A glutamate on one helix of the USP8 dimerisation domain-containing protein sat at the heart of this site, where side chains from both chains of an antibody Fv converged on it. Nothing was measured in a lab: every structure and every outcome came from computational prediction.

Target sequence: MPAVASVPKELYLCTSLKDLNKKTEIKAEKTSTKNYVQSALKIFKAAEECRLDRDEEKAYVLYMKYVTVYNLIKKRPDFKQQQDYFHSILGPTNIKKAIEEAERLSESLKLRYV

Starting Fv: VH: QVQLVQSGAEVKKPGSSVKVSCKASGGTDSIVSFSWVRQAPGQGLEWMGRIILIISSPNYAQKFQGRVTITADESTSTAYMELSSLRSEDTAVYYCASLEIFPGADLQITQIWGQGTMVTVSS VL: DIQMTQSPSSLSASVGDRVTITCRASQGIYSALAWYQQKPGKAPKLLIYDASKLATGVPSRFSGSGSGTDFTFTISSLQPEDIATYYCQQKYGGLRTFGGGTKVEIK

Structure prediction before any mutation:
């Protein structure tokens, strides 16, 4: 018998990419840079679980939150002073993967939302 | 080196609720999510649900939707599963399991299981 | 929820035999499939995730293959300690479904 094609998980969170992007918002600057870095790593790991699950909407939200947090904290003086330390916690290639996956997922979701 | 310890065995009457706890110790910062799985005597494994900790977002099997609530307290590294409107067929061993993900060139995934909690539902 | 059909329900084999277990999903799930081992009286143990990737510390005699709807689990050379029930589990979309299990016994 021919193989049945696999498709991503049915859309369930939002009806448009614009509305999905609202779920990626983060409250700025209520905690230390160290706490943000630790939370960012946990967000990235959760994005990876959702990616393996083939849940595009949730994976996109989590990768975008990671990118957002990273962009917010990289401008802080204490982050700049200790870049090697903070990148060792984050994993030096994880930001590249998060950006690449967010771009791939946004293109997929744009097509799927109408 | 994560370890999961579950709350003790329970005997419940039909129509009541049970809440089972699952406390993690050891390198708990690696834990991404908790899952709950049950096994009735002599039967196979039955997945109930999972919660991803950082977003507190549970997913439930359709069979348990409306009866199960899975929560987690990140400050204590403890997951909870509450099952309501108990029936005799809910008699089972209830397991929690944690998922640990270590990013890298190849992902490394570890899953640790609790010892199980026997829940007996009888008149 | 996605249904998983696992076969056979039981099998008996000799030490050294190649053992094959199959699972079929009711829809395509890419490679979002895991295999578990459960020994009597114990919690399950993850052996394989994402259809073919060994979990940490799992012996190489265990392997998995497949994608889409059809998946295969293989023990290349059955050992006495491999007496257990084996389960597939689909992991697609944040939901999970176990197969019915395969009880493996040694002749």
């Amino acid at each position: 018998m021919p193989a049945v094609a696999s498709v991503p998980k049915e859309l369930y969170l939002c009806t448009s990419l614009k509305d999905l992007n609202k779920k990626t918002e983060i409250k700025a600057e209520k905690t230390s840079t160290k706490n943000y870095v630790q939370s960012a790593l946990k967000i990235f790991k959760a994005a990876e679980e959702c990616r393996l699950d083939r849940d595009e909407e949730k994976a996109y939200v989590l990768y975008m939150k990671y990118v957002t947090v990273y962009n917010l904290i990289k401008k802080r003086p204490d982050f700049k002073q200790q870049q090697d330390y903070f990148h060792s916690i984050l994993g030096p290639t994880n930001i590249k993967k998060a950006i690449e996956e967010a771009e791939r997922l946004s293109e997929s979701l744009k097509l799927r939302y109408v | 080196q994560v370890q999961l310890v579950q709350s003790g065995a329970e005997v419940k009457k039909p129509g009541s609720s049970v809440k089972v706890s699952c406390k993690a110790s050891g390198g708990t910062d690696s834990i991404v999510s908790f899952s709950w799985v049950r096994q009735a005597p002599g039967q196979g494994l039955e997945w109930m649900g999972r919660i991803i900790l950082i977003i507190s977002s549970p997913n439930y099997a359709q069979k348990f939707q409306g009866r199960v609530t899975i929560t987690a307290d990140e400050s204590t590294s403890t997951a909870y599963m509450e099952l309501s409107s108990l029936r005799s067929e809910d008699t089972a061993v209830y397991y929690c399991a944690s998922l640990e993900i270590f990013p890298g060139a190849d992902l490394q995934i570890t899953q640790i299981w609790g010892q199980g909690t026997m829940v007996t539902v009888s008149s | 929820d996605i249904q998983m059909t696992q076969s056979p329900s039981s099998l008996s084999a000799s030490v050294g035999d190649r053992v094959t277990i199959t699972c079929r999903a009711s829809q395509g799930i890419y490679s979002a499939l895991a295999w578990y081992q459960q020994k009597p009286g114990k919690a399950p143990k993850l052996l394989i995730y994402d259809a073919s990737k060994l979990a940490t510390g799992v012996p190489s005699r265990f392997s998995g293959s497949g994608s889409g709807t059809d998946f295969t689990f293989t023990i290349s050379s059955l050992q006495p300690e491999d007496i257990a029930t084996y389960y597939c589990q689909q992991k697609y979309g944040g939901l999970r479904t176990f197969g019915g299990g395969t009880k493996v016994e040694i002749k």

Binder residues carry HC or LC for the heavy or light chain, and unprefixed residues belong to the target. Numbering runs sequentially along each chain, not by an antibody scheme.

At the start, that glutamate, E49, accepted a hydrogen bond from HC S33, and both E49 and D53 formed salt bridges with HC R50 and LC R96. Nonpolar HC side chains lay along the target's helices, while the LC loops gathered around R54 and the N-terminal segment.

The first candidate, LC G28D + LC Y92I, underperformed the starting design in silico by a wide margin. LC Y92 had rested against V7, P8, K9 and R54 and hydrogen-bonded to the target backbone, while LC G28 only grazed the N-terminal segment. Isoleucine lacks tyrosine's ring and hydroxyl, a plausible cost, but the variant could not be placed reliably on the target.

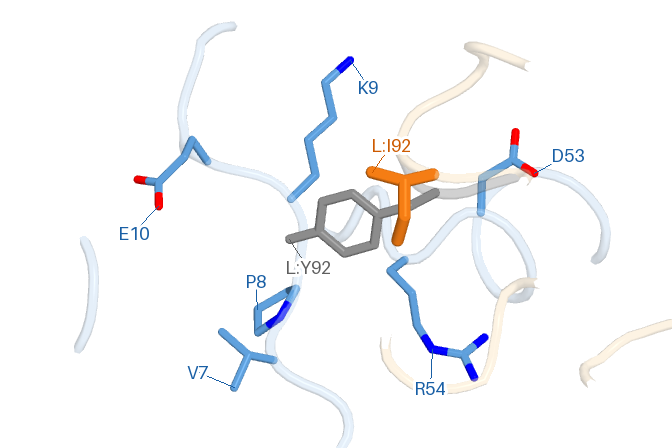
LC Y92I is shown near target V7, P8, K9 and R54, with the old side chain gray, the new one orange and target residues blue. Only one of the repeated predictions is pictured each time, with dashes for its possible hydrogen bonds; a bond that most other predictions lack is treated as absent in the text.

With HC S57R + LC G93A, predicted binding was much weaker. HC S57 had hydrogen-bonded to K58, and the backbone of LC G93 to K9 and D53. No dependable complex emerged. Arginine may have been repelled by K58, or the added methyl may have crowded a close backbone pairing.

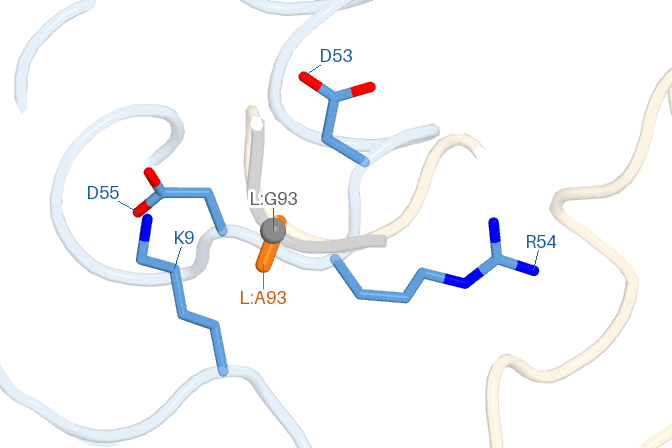
LC G93A is laid onto the earlier pose beside target K9, D53, R54 and D55.

HC P58A + HC Q108K came out ahead in the prediction and became the running best. Neither position touched the target consistently before or after, and three HC residues lost packing: HC V32 with E49, HC I54 with I43, and HC I55 with L62. The contacts did not explain the gain.

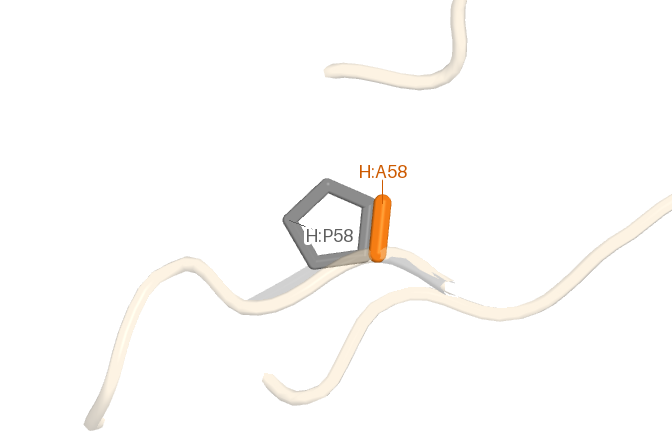
HC P58A is shown with no target residue close enough to draw.

Computed binding dropped steeply with HC S30E + LC S31W. HC S30 had only brushed K45, whereas LC S31 had hydrogen-bonded to R54. The new arrangement was uncertain, but a bulky indole may have been a poor substitute for a small hydroxyl beside that arginine.

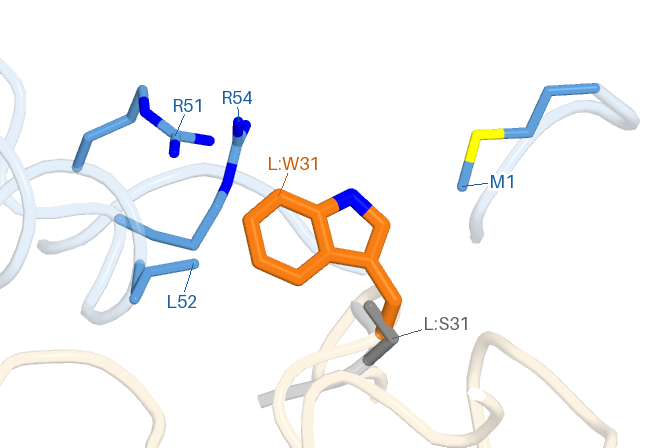
LC S31W is shown with target M1, R51, L52 and R54.

HC R50K + HC N59S fell far behind in the prediction. HC R50 had bridged E49 and D53, and HC N59 had no stable partner. Lysine keeps the charge but offers fewer hydrogen-bonding directions than arginine. With two mutations and no trustworthy structure, however, the loss could not be assigned to either.

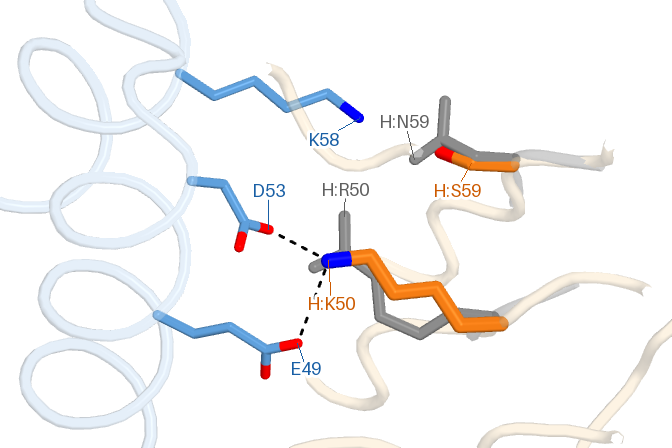
HC R50K + HC N59S is shown with target E49, D53 and K58.

The candidate HC S33T + HC R50A underperformed heavily in silico. Alanine lost both salt bridges and made no lasting contact, while threonine merely skimmed E49 where serine had hydrogen-bonded to it. Stripping polar partners from the target's acidic pair probably caused the drop, though each mutation's share was unknown.

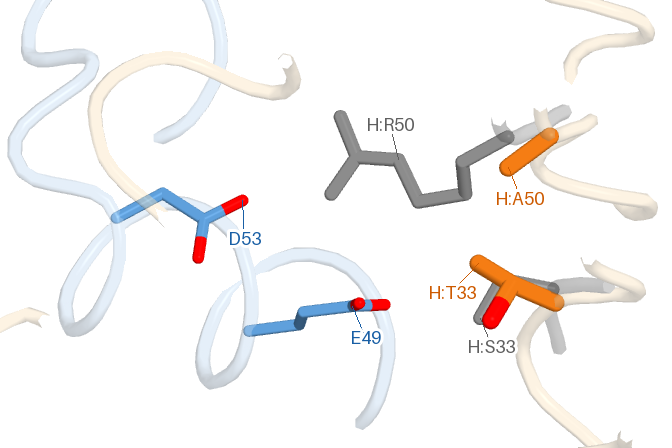
HC S33T + HC R50A is shown with target E49 and D53.

Predicted binding was far weaker for HC I52Y + LC G93D. HC I52 had lightly touched A46 and C50, and LC G93 had paired backbone to backbone with D53. The variant had no reliable placement. Aspartate may have brought unwelcome negative charge beside D53, and tyrosine may have been too large for its space.

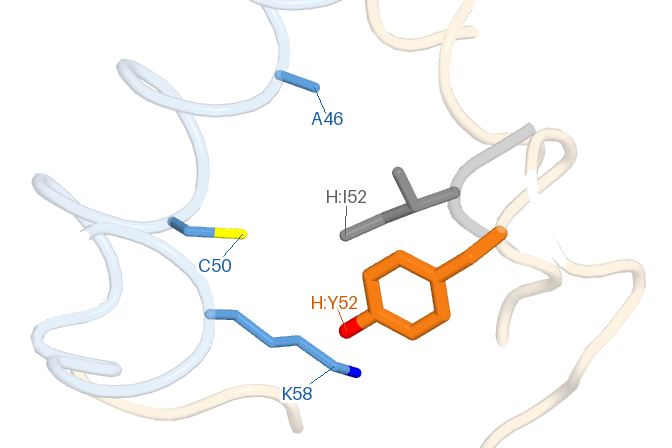
HC I52Y is laid onto the earlier pose near target A46, C50 and K58.

HC I101V + LC R96I sent computed binding sharply down. HC I101 had lain against K45, E48 and E49, with a backbone hydrogen bond to K45, and LC R96 had bridged E49 and D53. The new contacts could not be read with confidence. Isoleucine's side chain cannot hydrogen-bond to a carboxylate, a likely liability, and the shorter valine may have loosened the packing.

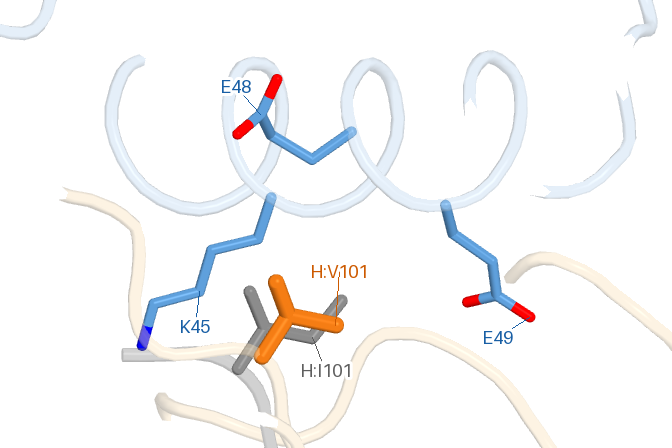
HC I101V is shown with target K45, E48 and E49.

HC T28S + LC S31T outperformed the running best in silico and replaced it. LC T31 kept the hydrogen bond to R54, as its small, hydroxyl-bearing side chain allowed, and HC position 28 still had no regular contact. HC I54 regained I43, while LC Y30 let go of S6 and V7. A subtle resettling may have helped, but neither mutation could be credited alone.

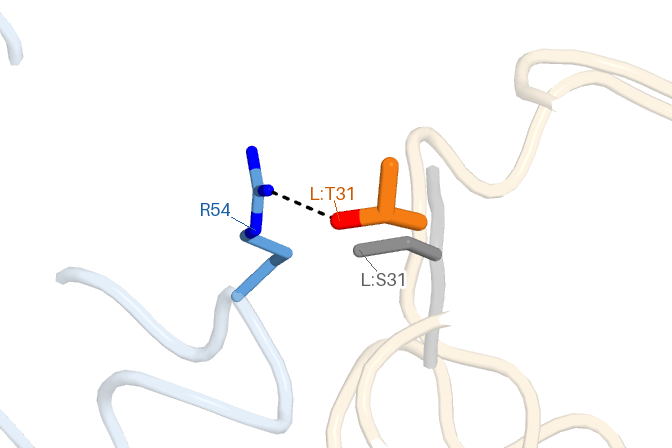
LC S31T is shown with target R54.

HC S56G + HC K108T came out far behind in the prediction. Neither position held the target before or after, yet the binder shifted and HC V32 lost its packing against A46. The effect was presumably indirect, perhaps through a more flexible loop or the loss of a positive charge.

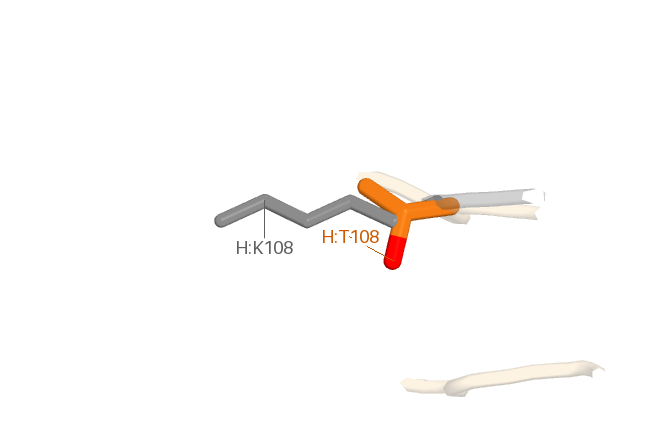
HC K108T is shown with no target residue near enough to draw.

Computed binding was essentially unchanged by HC S28A + HC D29E, and the pair was not kept. The longer glutamate settled against K42, which aspartate had scarcely reached, while HC position 28 remained without a partner. The added contact brought no evident benefit.

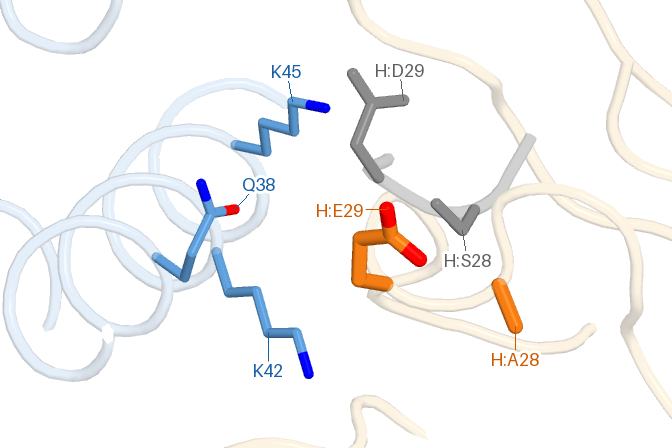
HC S28A + HC D29E is shown with target Q38, K42 and K45.

With HC I109V + LC R96H, predicted binding was stronger, and both mutations were carried forward. Histidine traded arginine's salt bridges for a hydrogen bond to D53, and valine gave up a faint contact with L52. New packing appeared between HC I52 and C50, HC I55 and L62, and LC A32 and D53. The smaller side chains may have let the surfaces fit more closely while LC position 96 stayed polar.

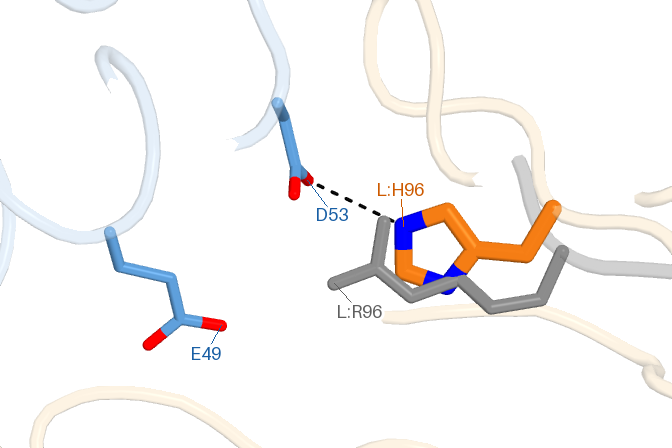
LC R96H is shown with target E49 and D53.

HC S33G + LC G94R greatly underperformed the running best in silico. Glycine removed the hydroxyl that had bonded to E49, and LC G94 had been just within reach of D53 and D55. No convincing complex was predicted. Although arginine suits acidic neighbours in charge, its bulk may not have fitted there.

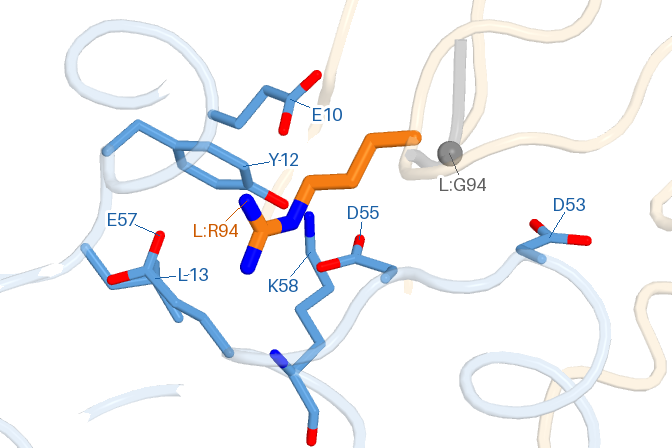
LC G94R is laid onto the earlier pose among target Y12, D53, D55, E57 and K58.

HC R50K + LC G28Y came out about level in the prediction, so the running best stood. Lysine preserved the salt bridges to E49 and D53, and LC position 28 had no persistent contact either way. D53 gained a salt bridge from LC K91 and lost its packing with LC A32. Lysine was thus tolerated here, suggesting that the earlier drop involved HC N59S or the different surrounding sequence.

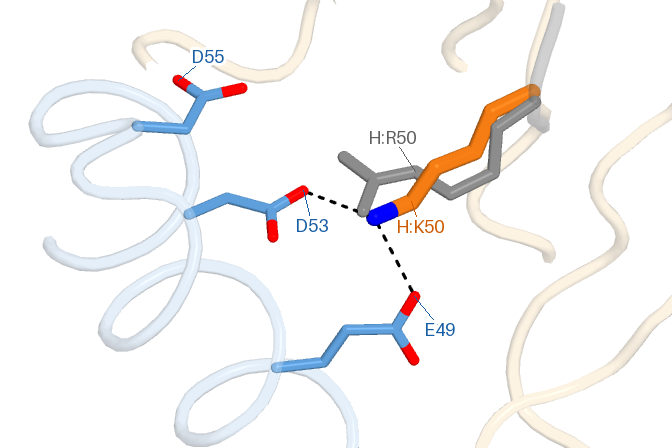
HC R50K is shown with target E49, D53 and D55.

Computed binding went down with HC S57E + HC G104R. Glutamate leaned on K58 without forming a salt bridge, replacing serine's hydrogen bond. Arginine reached the backbone of S88, but HC I52 lost C50 and HC I55 lost L62. Those losses in the second HC loop apparently outweighed the new hydrogen bond.

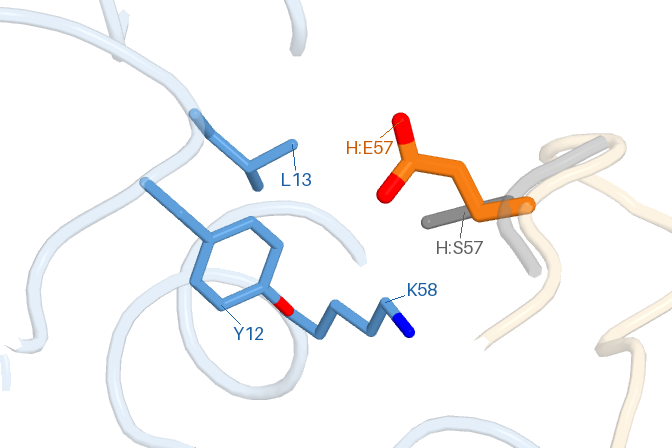
HC S57E is shown with target Y12, L13 and K58.

The best design overall carried HC T28S + HC P58A + HC Q108K + HC I109V + LC S31T + LC R96H. Its predicted binding was far stronger than the start's, and its interface was modelled with confidence.

Final Fv: VH: QVQLVQSGAEVKKPGSSVKVSCKASGGSDSIVSFSWVRQAPGQGLEWMGRIILIISSANYAQKFQGRVTITADESTSTAYMELSSLRSEDTAVYYCASLEIFPGADLKVTQIWGQGTMVTVSS VL: DIQMTQSPSSLSASVGDRVTITCRASQGIYTALAWYQQKPGKAPKLLIYDASKLATGVPSRFSGSGSGTDFTFTISSLQPEDIATYYCQQKYGGLHTFGGGTKVEIK

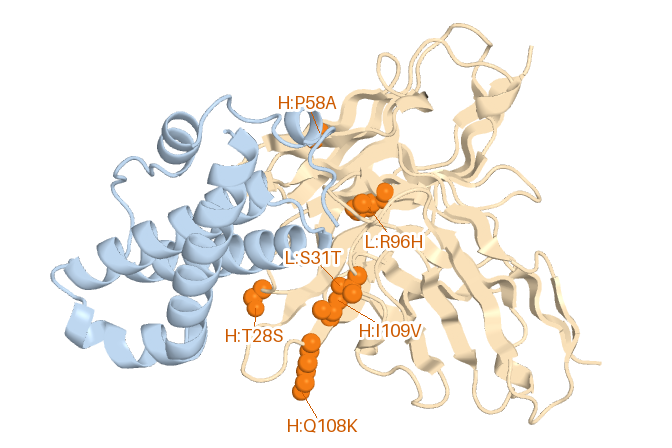
The whole final complex is shown with the target pale blue, the binder pale orange and the side chains that differ from the start as orange spheres.

Against this target, the predictions favored polar partners for E49 and D53: serine at HC 33, a positive side chain at HC 50, and a hydrogen-bonding residue such as histidine at LC 96. Around that centre, nonpolar HC V32, HC I52, HC I54, HC I55, HC L99, HC I101 and HC P103 covered the helices. Small hydroxyl side chains at HC 57 and LC 31 served K58 and R54, with HC N59 also bonding to K58. LC Y30 and LC Y92 lay against R54, and LC G93 paired with the D53 backbone.

The predictions disfavored candidates that left a partner of the acidic pair nonpolar, replaced the glycines at LC 93 or LC 94, put a bulky residue at LC 31, or removed the ring at LC 92. Simply placing an opposite charge near a target residue did not ensure a gain. Because every mutation came in a pair, these preferences remained inferences.